User: My target is a stress-response A/B barrel domain-containing protein, and my binder is a nanobody, numbered sequentially rather than by an antibody scheme.

Target: MMIARWSIEAKFGHKPEVVAEMQRWLREIGSQVGWTPERVRLLNGSIGARESTIQSEVEIADLAELDAVWRKLGSLDAHAAWSRALEPHVVSGTQRWDIFRVIG

Starting binder: QVQLVESGGGLVQPGGSLRLSCAASGSLDFNYVLGWYRQAPGKQRELVAHIFLLGSTNYADSVKGRFTISRDNAKNTVYLQMNSLKPEDTAVYYCNEGEPGFFDPYYYDEDRVNSWGQGTQVTVSS

Backbone model:
Amino acid sequence: MMIARWSIEAKFGHKPEVVAEMQRWLREIGSQVGWTPERVRLLNGSIGARESTIQSEVEIADLAELDAVWRKLGSLDAHAAWSRALEPHVVSGTQRWDIFRVIG
Amino acid sequence: QVQLVESGGGLVQPGGSLRLSCAASGSLDFNYVLGWYRQAPGKQRELVAHIFLLGSTNYADSVKGRFTISRDNAKNTVYLQMNSLKPEDTAVYYCNEGEPGFFDPYYYDEDRVNSWGQGTQVTVSS
Repeated sequence: MMIARWSIEAKFGHKPEVVAEMQRWLREIGSQVGWTPERVRLLNGSIGARESTIQSEVEIADLAELDAVWRKLGSLDAHAAWSRALEPHVVSGTQRWDIFRVIG
Repeated sequence: QVQLVESGGGLVQPGGSLRLSCAASGSLDFNYVLGWYRQAPGKQRELVAHIFLLGSTNYADSVKGRFTISRDNAKNTVYLQMNSLKPEDTAVYYCNEGEPGFFDPYYYDEDRVNSWGQGTQVTVSS
């Protein structure tokens, strides 16, 4: 089992829009790749982590699942449109994927 | 910014083979999608092949079974092995990295590519 975590920094004053777009993604796009609201945890920084930080976290079986999801997203017009809708609200260059193996 | 330089083009007979190389001046470790494109005279640039970070590939229908894309991260290089070449493969071949999308690092969009290299000429003729 592995954890796939995506992180992004919201622009000052744009956090509500980023949160709304991430929630919309789960409802409308996540189901098309098997990453439904029941599987995905959305997080916002509080103490230690910045208030501007938004994260998505999902447990995956292996890297083959991740590759298949990423390839599928690249073919979805709805995902491309979502990505363009998100762009004005986030700080350029701050997105990051971190992939972890579960050891406990 | 990673700079990509294509090489390995040339003149070859129909049925022949060539191997194109795309050397990077920076690290490819964070280049999630790398690709080869080509442009024949008087035509629009078209996708030939993509290779994704985790090793999967995608090919244009016109080259499936004849061309193979690969990457060697130790050499910061992407390759296109072209076999069974045909006159219609004659074009300038370009290497490019996909612009990462949000939440989808495998995103690519030909209309959003920021820059292209100089390319390498492949000519297939008898």

What is the site like?

Expert: It is rich in aromatics, including the target's Trp6, Trp25, Trp70, Trp82 and Trp97, with charges at Asp67, Arg71, Glu87 and Arg96. The starting binder, our first baseline, reaches it through CDR2 and CDR3. All structures and outcomes here are computed rather than measured, so real binding may differ.

User: Does the candidate with tyrosine in place of Asp104 and leucine in place of Pro105 enhance binding?

Expert: No, predicted binding falls sharply. In the baseline's CDR3, Asp104 hydrogen-bonds to the target's Gly74 backbone, and Pro105 rests against target Trp70 and Trp97. The candidate has no reliable pose, and neither substitution can be blamed alone.

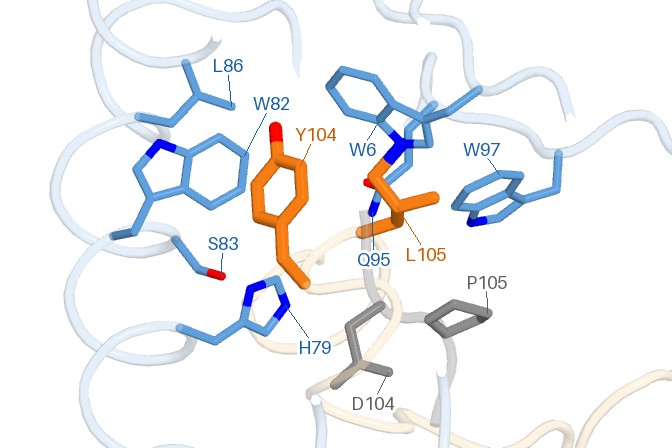
Tyrosine in place of Asp104 and leucine in place of Pro105, old side chains gray and new orange, with target residues including His79, Trp82 and Trp97 in blue. Throughout, dashed lines are the polar contacts of just the one model drawn; the description keeps to bonds found in a majority of the models.

User: Which way does asparagine in place of Gly101 shift affinity?

Expert: Downward; predicted affinity drops. This CDR3 glycine's backbone hydrogen-bonds to target Gln95. A side chain may crowd or reshape the loop, though the candidate's placement is too uncertain to tell.

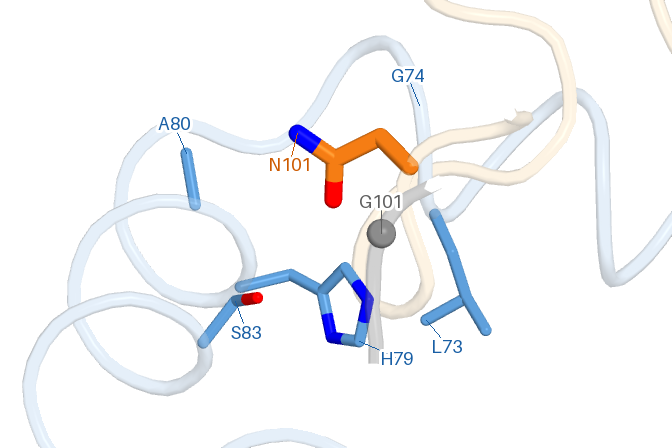
Asparagine in place of Gly101, overlaid on the baseline pose, with target Leu73, His79 and Ser83.

User: Does tyrosine in place of Arg112 give tighter binding than the baseline?

Expert: No, modelled binding is much weaker. CDR3's Arg112 forms a salt bridge with target Glu87, which tyrosine cannot make. Without a dependable pose, it is unclear whether that loss or the bulky ring matters.

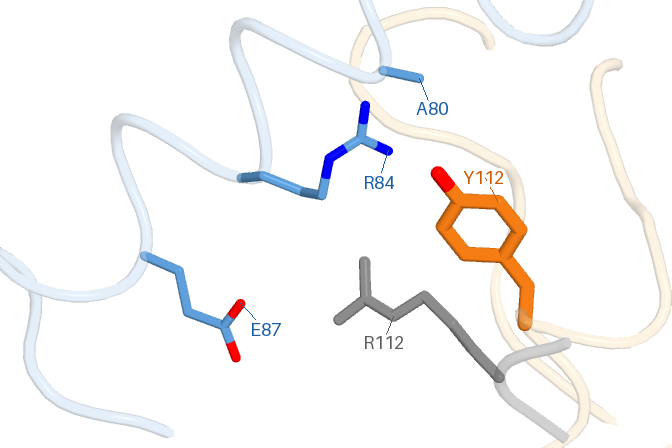
Tyrosine in place of Arg112, overlaid on the baseline pose, with target Ala80, Arg84 and Glu87.

User: With asparagine in place of Asp104, would the binder hold on more firmly?

Expert: Yes, more firmly by prediction, and this becomes the baseline. The hydrogen bond moves from the target's Gly74 backbone to its Trp70 backbone. Binder Phe103 gains contact with target Leu73 and a backbone hydrogen bond to Trp97, though it leaves target Ser56, and the binder's own Ser56 loses its bond to target Arg71. A neutral amide, able to donate hydrogen bonds, probably suits these surroundings better than a carboxylate.

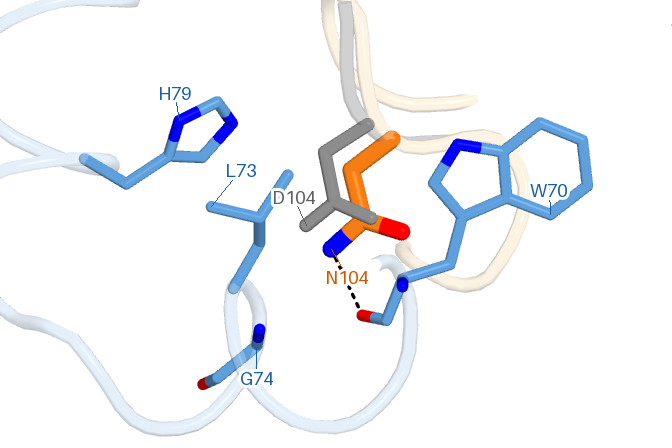
Asparagine in place of Asp104, with target Trp70, Leu73, Gly74 and His79.

User: How's binding affected by leucine in place of Tyr106?

Expert: Hardly at all in the prediction, so tyrosine stays. Leucine keeps this CDR3 position against target Trp70 and Arg71 but loses the contact and hydrogen bond with Asp67, suggesting those are dispensable.

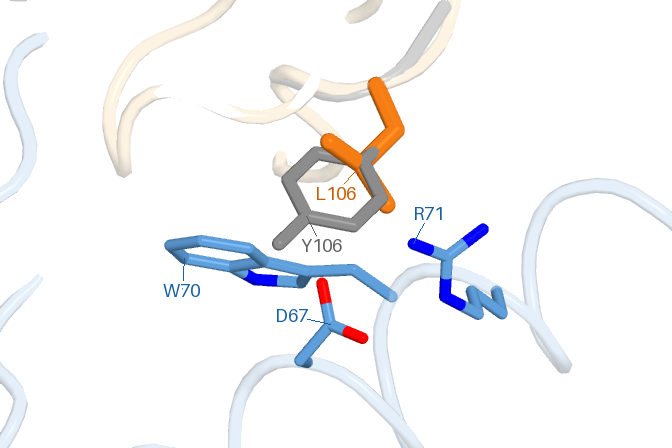
Leucine in place of Tyr106, with target Asp67, Trp70 and Arg71.

User: Would you keep or drop glutamate in place of Ser56 with aspartate in place of Pro105?

Expert: Drop them; expected binding suffers badly. CDR2's Ser56 only grazes target Arg71, while Pro105 lies against Trp70 and Trp97. No trustworthy pose emerges. A charge beside those target rings could be costly, but the pairing leaves the cause open.

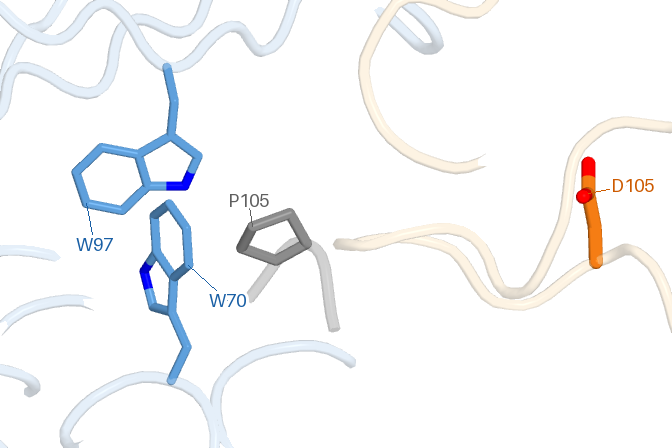
Aspartate in place of Pro105, overlaid on the baseline pose, with target Trp70 and Trp97.

User: Does arginine in place of Ser56 with leucine in place of Phe102 enhance binding?

Expert: Yes, predicted binding improves greatly, and both enter the baseline. Arg56 leans on target Arg71 despite their like charges. In CDR3, Leu102 retains the contacts with target Trp6, Leu86, Glu87 and Val90 and adds Gln95, while losing Ile8, Ser83 and a backbone bond to His79. Longer reach at 56 or an easier fit at 102 might be responsible.

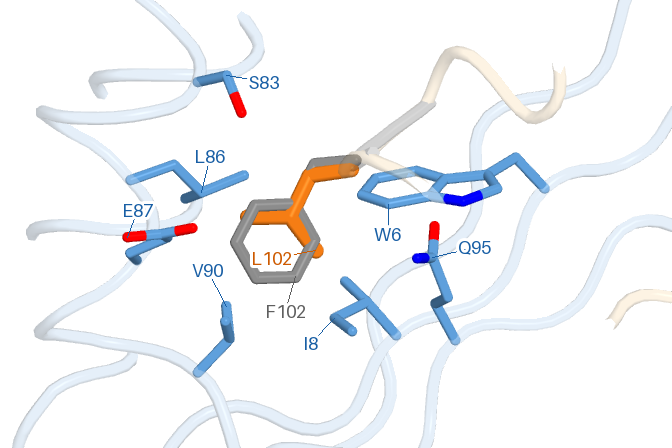
Leucine in place of Phe102, with target Trp6, Leu86, Glu87 and Val90.

User: Predict how aspartate in place of Tyr106 shifts affinity.

Expert: Downward; affinity is expected to drop. Packing against target Trp70 and Arg71 disappears, and a negative charge sits near Asp67. Since leucine is tolerated, lost packing or repulsion is a likelier cause than the missing hydrogen bond.

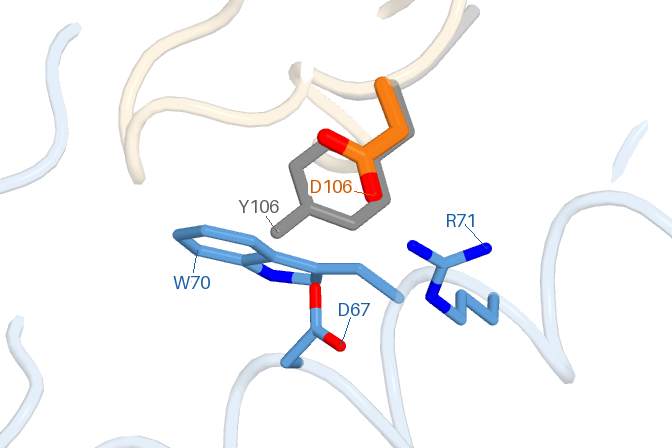
Aspartate in place of Tyr106, with target Asp67, Trp70 and Arg71.

User: Does the candidate with tryptophan in place of Phe103 bind more tightly?

Expert: No, computed binding is weaker. CDR3's Phe103 occupies a target pocket lined by Trp6, Trp25, Trp35, Leu73, His79, Trp82 and Trp97. Tryptophan keeps all these contacts except Leu73, so they explain little; its larger ring may fit less comfortably.

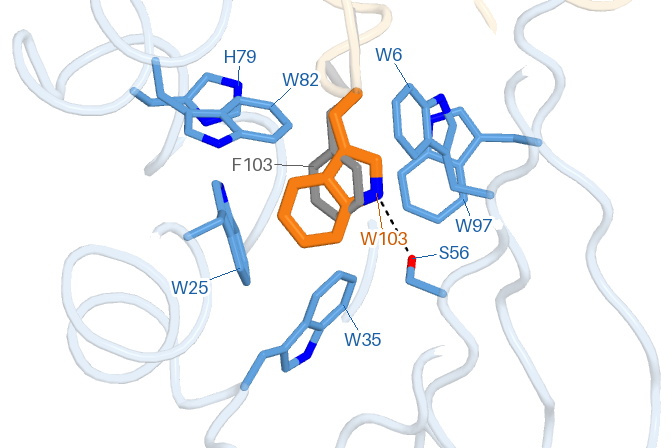
Tryptophan in place of Phe103, with target Trp6, Trp25, Trp35, Trp82 and Trp97.

User: Would aspartate in place of Phe30 and lysine in place of Arg56 give a firmer hold?

Expert: Yes, the modelled hold is firmer, and both join the baseline. CDR1's Phe30 merely brushes target Arg96 and Trp97, whereas aspartate forms a salt bridge with Arg96. Lys56 lies against target Arg71 as arginine does. The bridge may help, but its effect isn't isolated.

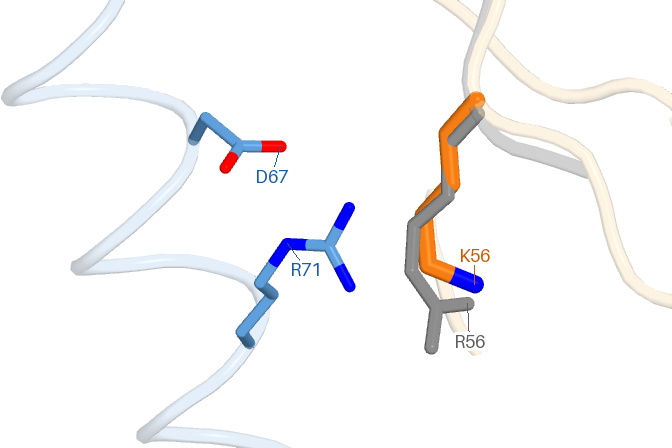
Lysine in place of Arg56, with target Asp67 and Arg71.

User: How's binding affected by lysine in place of Arg112?

Expert: It isn't, really, as predicted. Either positive side chain forms the salt bridge with target Glu87. Arginine stays.

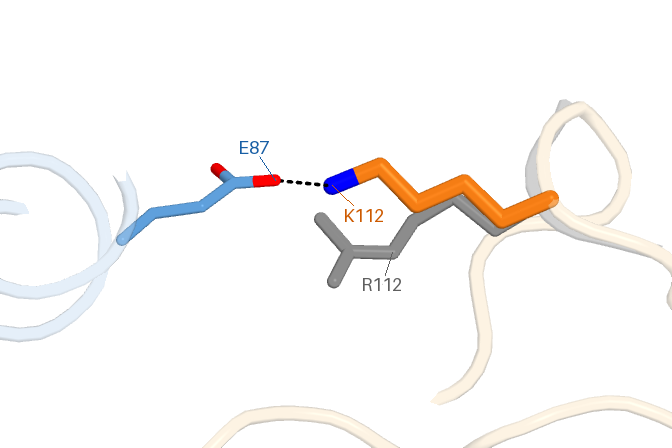
Lysine in place of Arg112, with target Glu87.

User: Keep or drop glutamine in place of Leu102?

Expert: Drop it; predicted binding suffers severely. Leucine nestles against target Leu86, Glu87 and Val90. The candidate cannot be placed reliably, but a polar amide plausibly suits this largely greasy patch poorly.

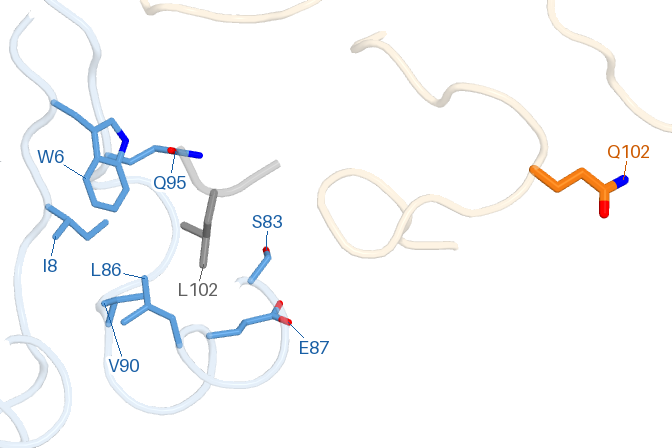
Glutamine in place of Leu102, overlaid on the baseline pose, with target Leu86, Glu87 and Val90.

User: Does phenylalanine in place of Leu54 with leucine in place of Phe103 enhance binding?

Expert: No, it reduces computed binding. In CDR2, Phe54 keeps target Trp70 but trades Leu63 and Asp67 for Ile99. Leu103 loses target Trp35, Leu73 and the backbone bond to Trp97. The pocket may be underfilled, though either substitution could be at fault.

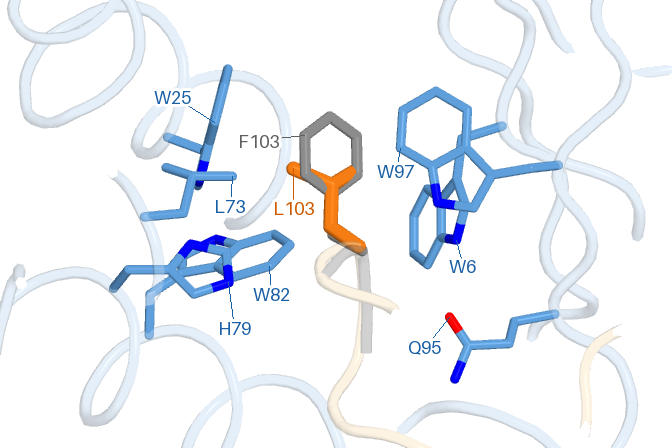
Leucine in place of Phe103, with target Trp6, Trp25, Leu73 and Trp97.

User: Which way does affinity move with methionine in place of Leu53 and arginine in place of Lys56?

Expert: Neither way; predicted affinity is about unchanged, and the baseline stands. CDR2's Met53 touches target Trp97 as well as Trp70, and Arg56 still meets Arg71. Binder Asp30 loses its bridge to target Arg96, so these changes may be minor or may cancel.

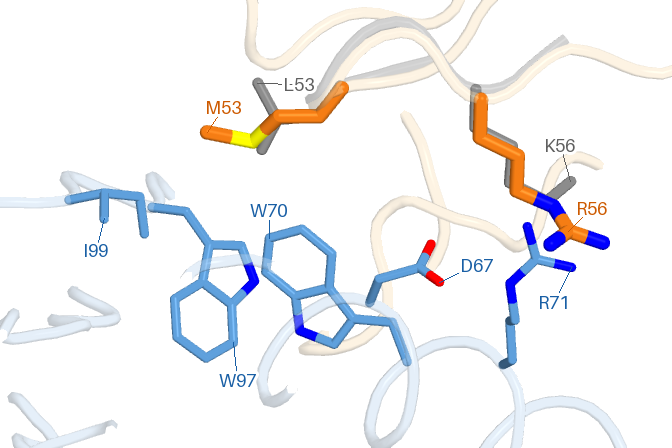
Methionine in place of Leu53 and arginine in place of Lys56, with target Trp70, Arg71 and Trp97.

User: Is binding tighter with arginine in place of Tyr32 and phenylalanine in place of Tyr106?

Expert: No, modelled binding is essentially unchanged, so neither carries forward. CDR1's Tyr32 skims target Gly93, and arginine finds no lasting partner. Phe106 preserves the packing against target Asp67, Trp70 and Arg71 without the hydrogen bond, again suggesting that bond is optional. The binder's Asp30 bridge is lost here too.

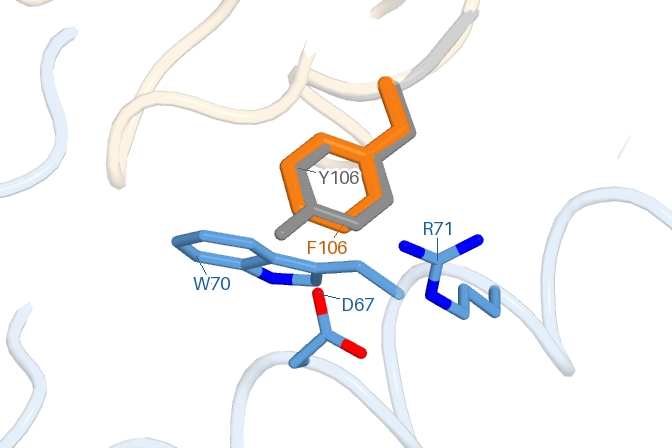
Phenylalanine in place of Tyr106, with target Asp67, Trp70 and Arg71.

User: Would the binder hold more firmly with arginine in place of Leu54?

Expert: No, it is predicted to hold far less firmly. Leucine touches target Leu63, Asp67 and Trp70; arginine retains only Leu63. The binder also loses its Asp30 bridge and Tyr106's packing against target Asp67. A long, charged side chain seems to disrupt a snug fit, despite the acid nearby.

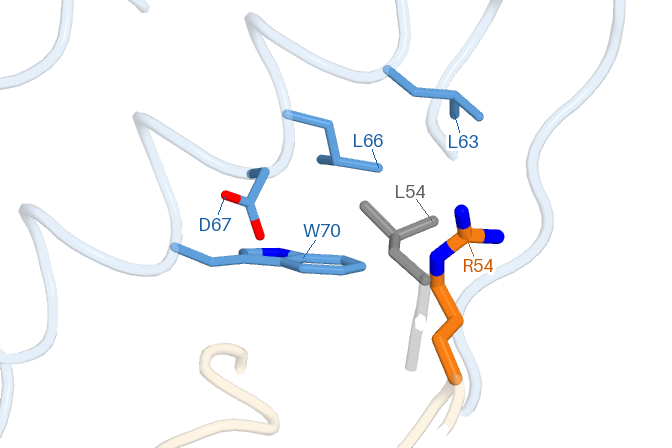
Arginine in place of Leu54, with target Leu63, Leu66, Asp67 and Trp70.

User: How's binding affected by histidine in place of Arg112?

Expert: Expected binding scarcely changes, and arginine stays. Histidine has only glancing contact with target Glu87, so the salt bridge appears unnecessary. Tyrosine's poor result therefore probably has another cause, perhaps its larger ring.

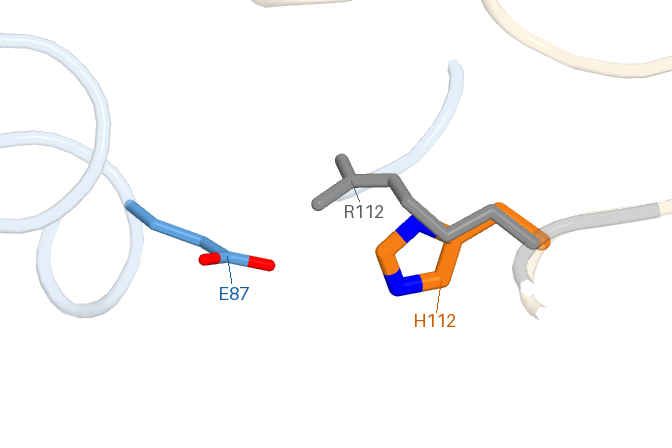
Histidine in place of Arg112, with target Glu87.

User: Would you keep glutamine in place of Leu102 with isoleucine in place of Phe103?

Expert: Drop them; computed binding suffers greatly, with no credible pose. The baseline residues cover the target's Leu86 and Val90 patch and fill its tryptophan pocket. Glutamine alone is already very damaging, so isoleucine's share is unknown.

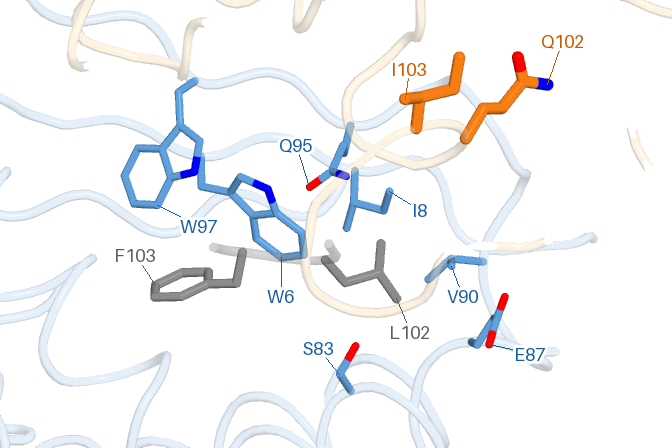
Glutamine in place of Leu102 and isoleucine in place of Phe103, overlaid on the baseline pose, with target Trp6, Val90 and Trp97.

User: Which design is best overall?

Expert: The baseline carrying Asp30, Lys56, Leu102 and Asn104. It is predicted to bind far better than the start, with a confidently modelled interface.

Final binder: QVQLVESGGGLVQPGGSLRLSCAASGSLDDNYVLGWYRQAPGKQRELVAHIFLLGKTNYADSVKGRFTISRDNAKNTVYLQMNSLKPEDTAVYYCNEGEPGLFNPYYYDEDRVNSWGQGTQVTVSS

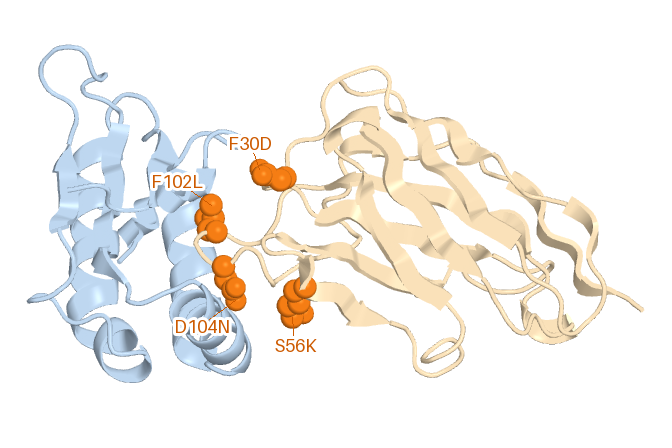
The whole final complex, target pale blue and binder pale orange, with side chains that differ from the start as orange spheres.

User: What does this target want from a binder?

Expert: The predictions favor a hydrophobic CDR3 core: phenylalanine at 103 in the target's tryptophan pocket, backbone-bonded to Gln95 and Trp97, and a nonpolar residue such as leucine at 102. Around these they favor glycine at 101, neutral asparagine at 104, and packing against target Trp70 from Leu54, Pro105 and an aromatic or leucine at 106.

At the edges, the best design has aspartate at 30 facing target Arg96 and lysine at 56, where arginine also seems acceptable, though neither position is tested alone. Binder position 112 accepts arginine, lysine or histidine.

The predictions disfavor arginine at 54, asparagine at 101, glutamine at 102, tryptophan at 103, aspartate at 106 and tyrosine at 112. Shrinking Phe103 or replacing Pro105 also looks risky, on evidence from paired substitutions only.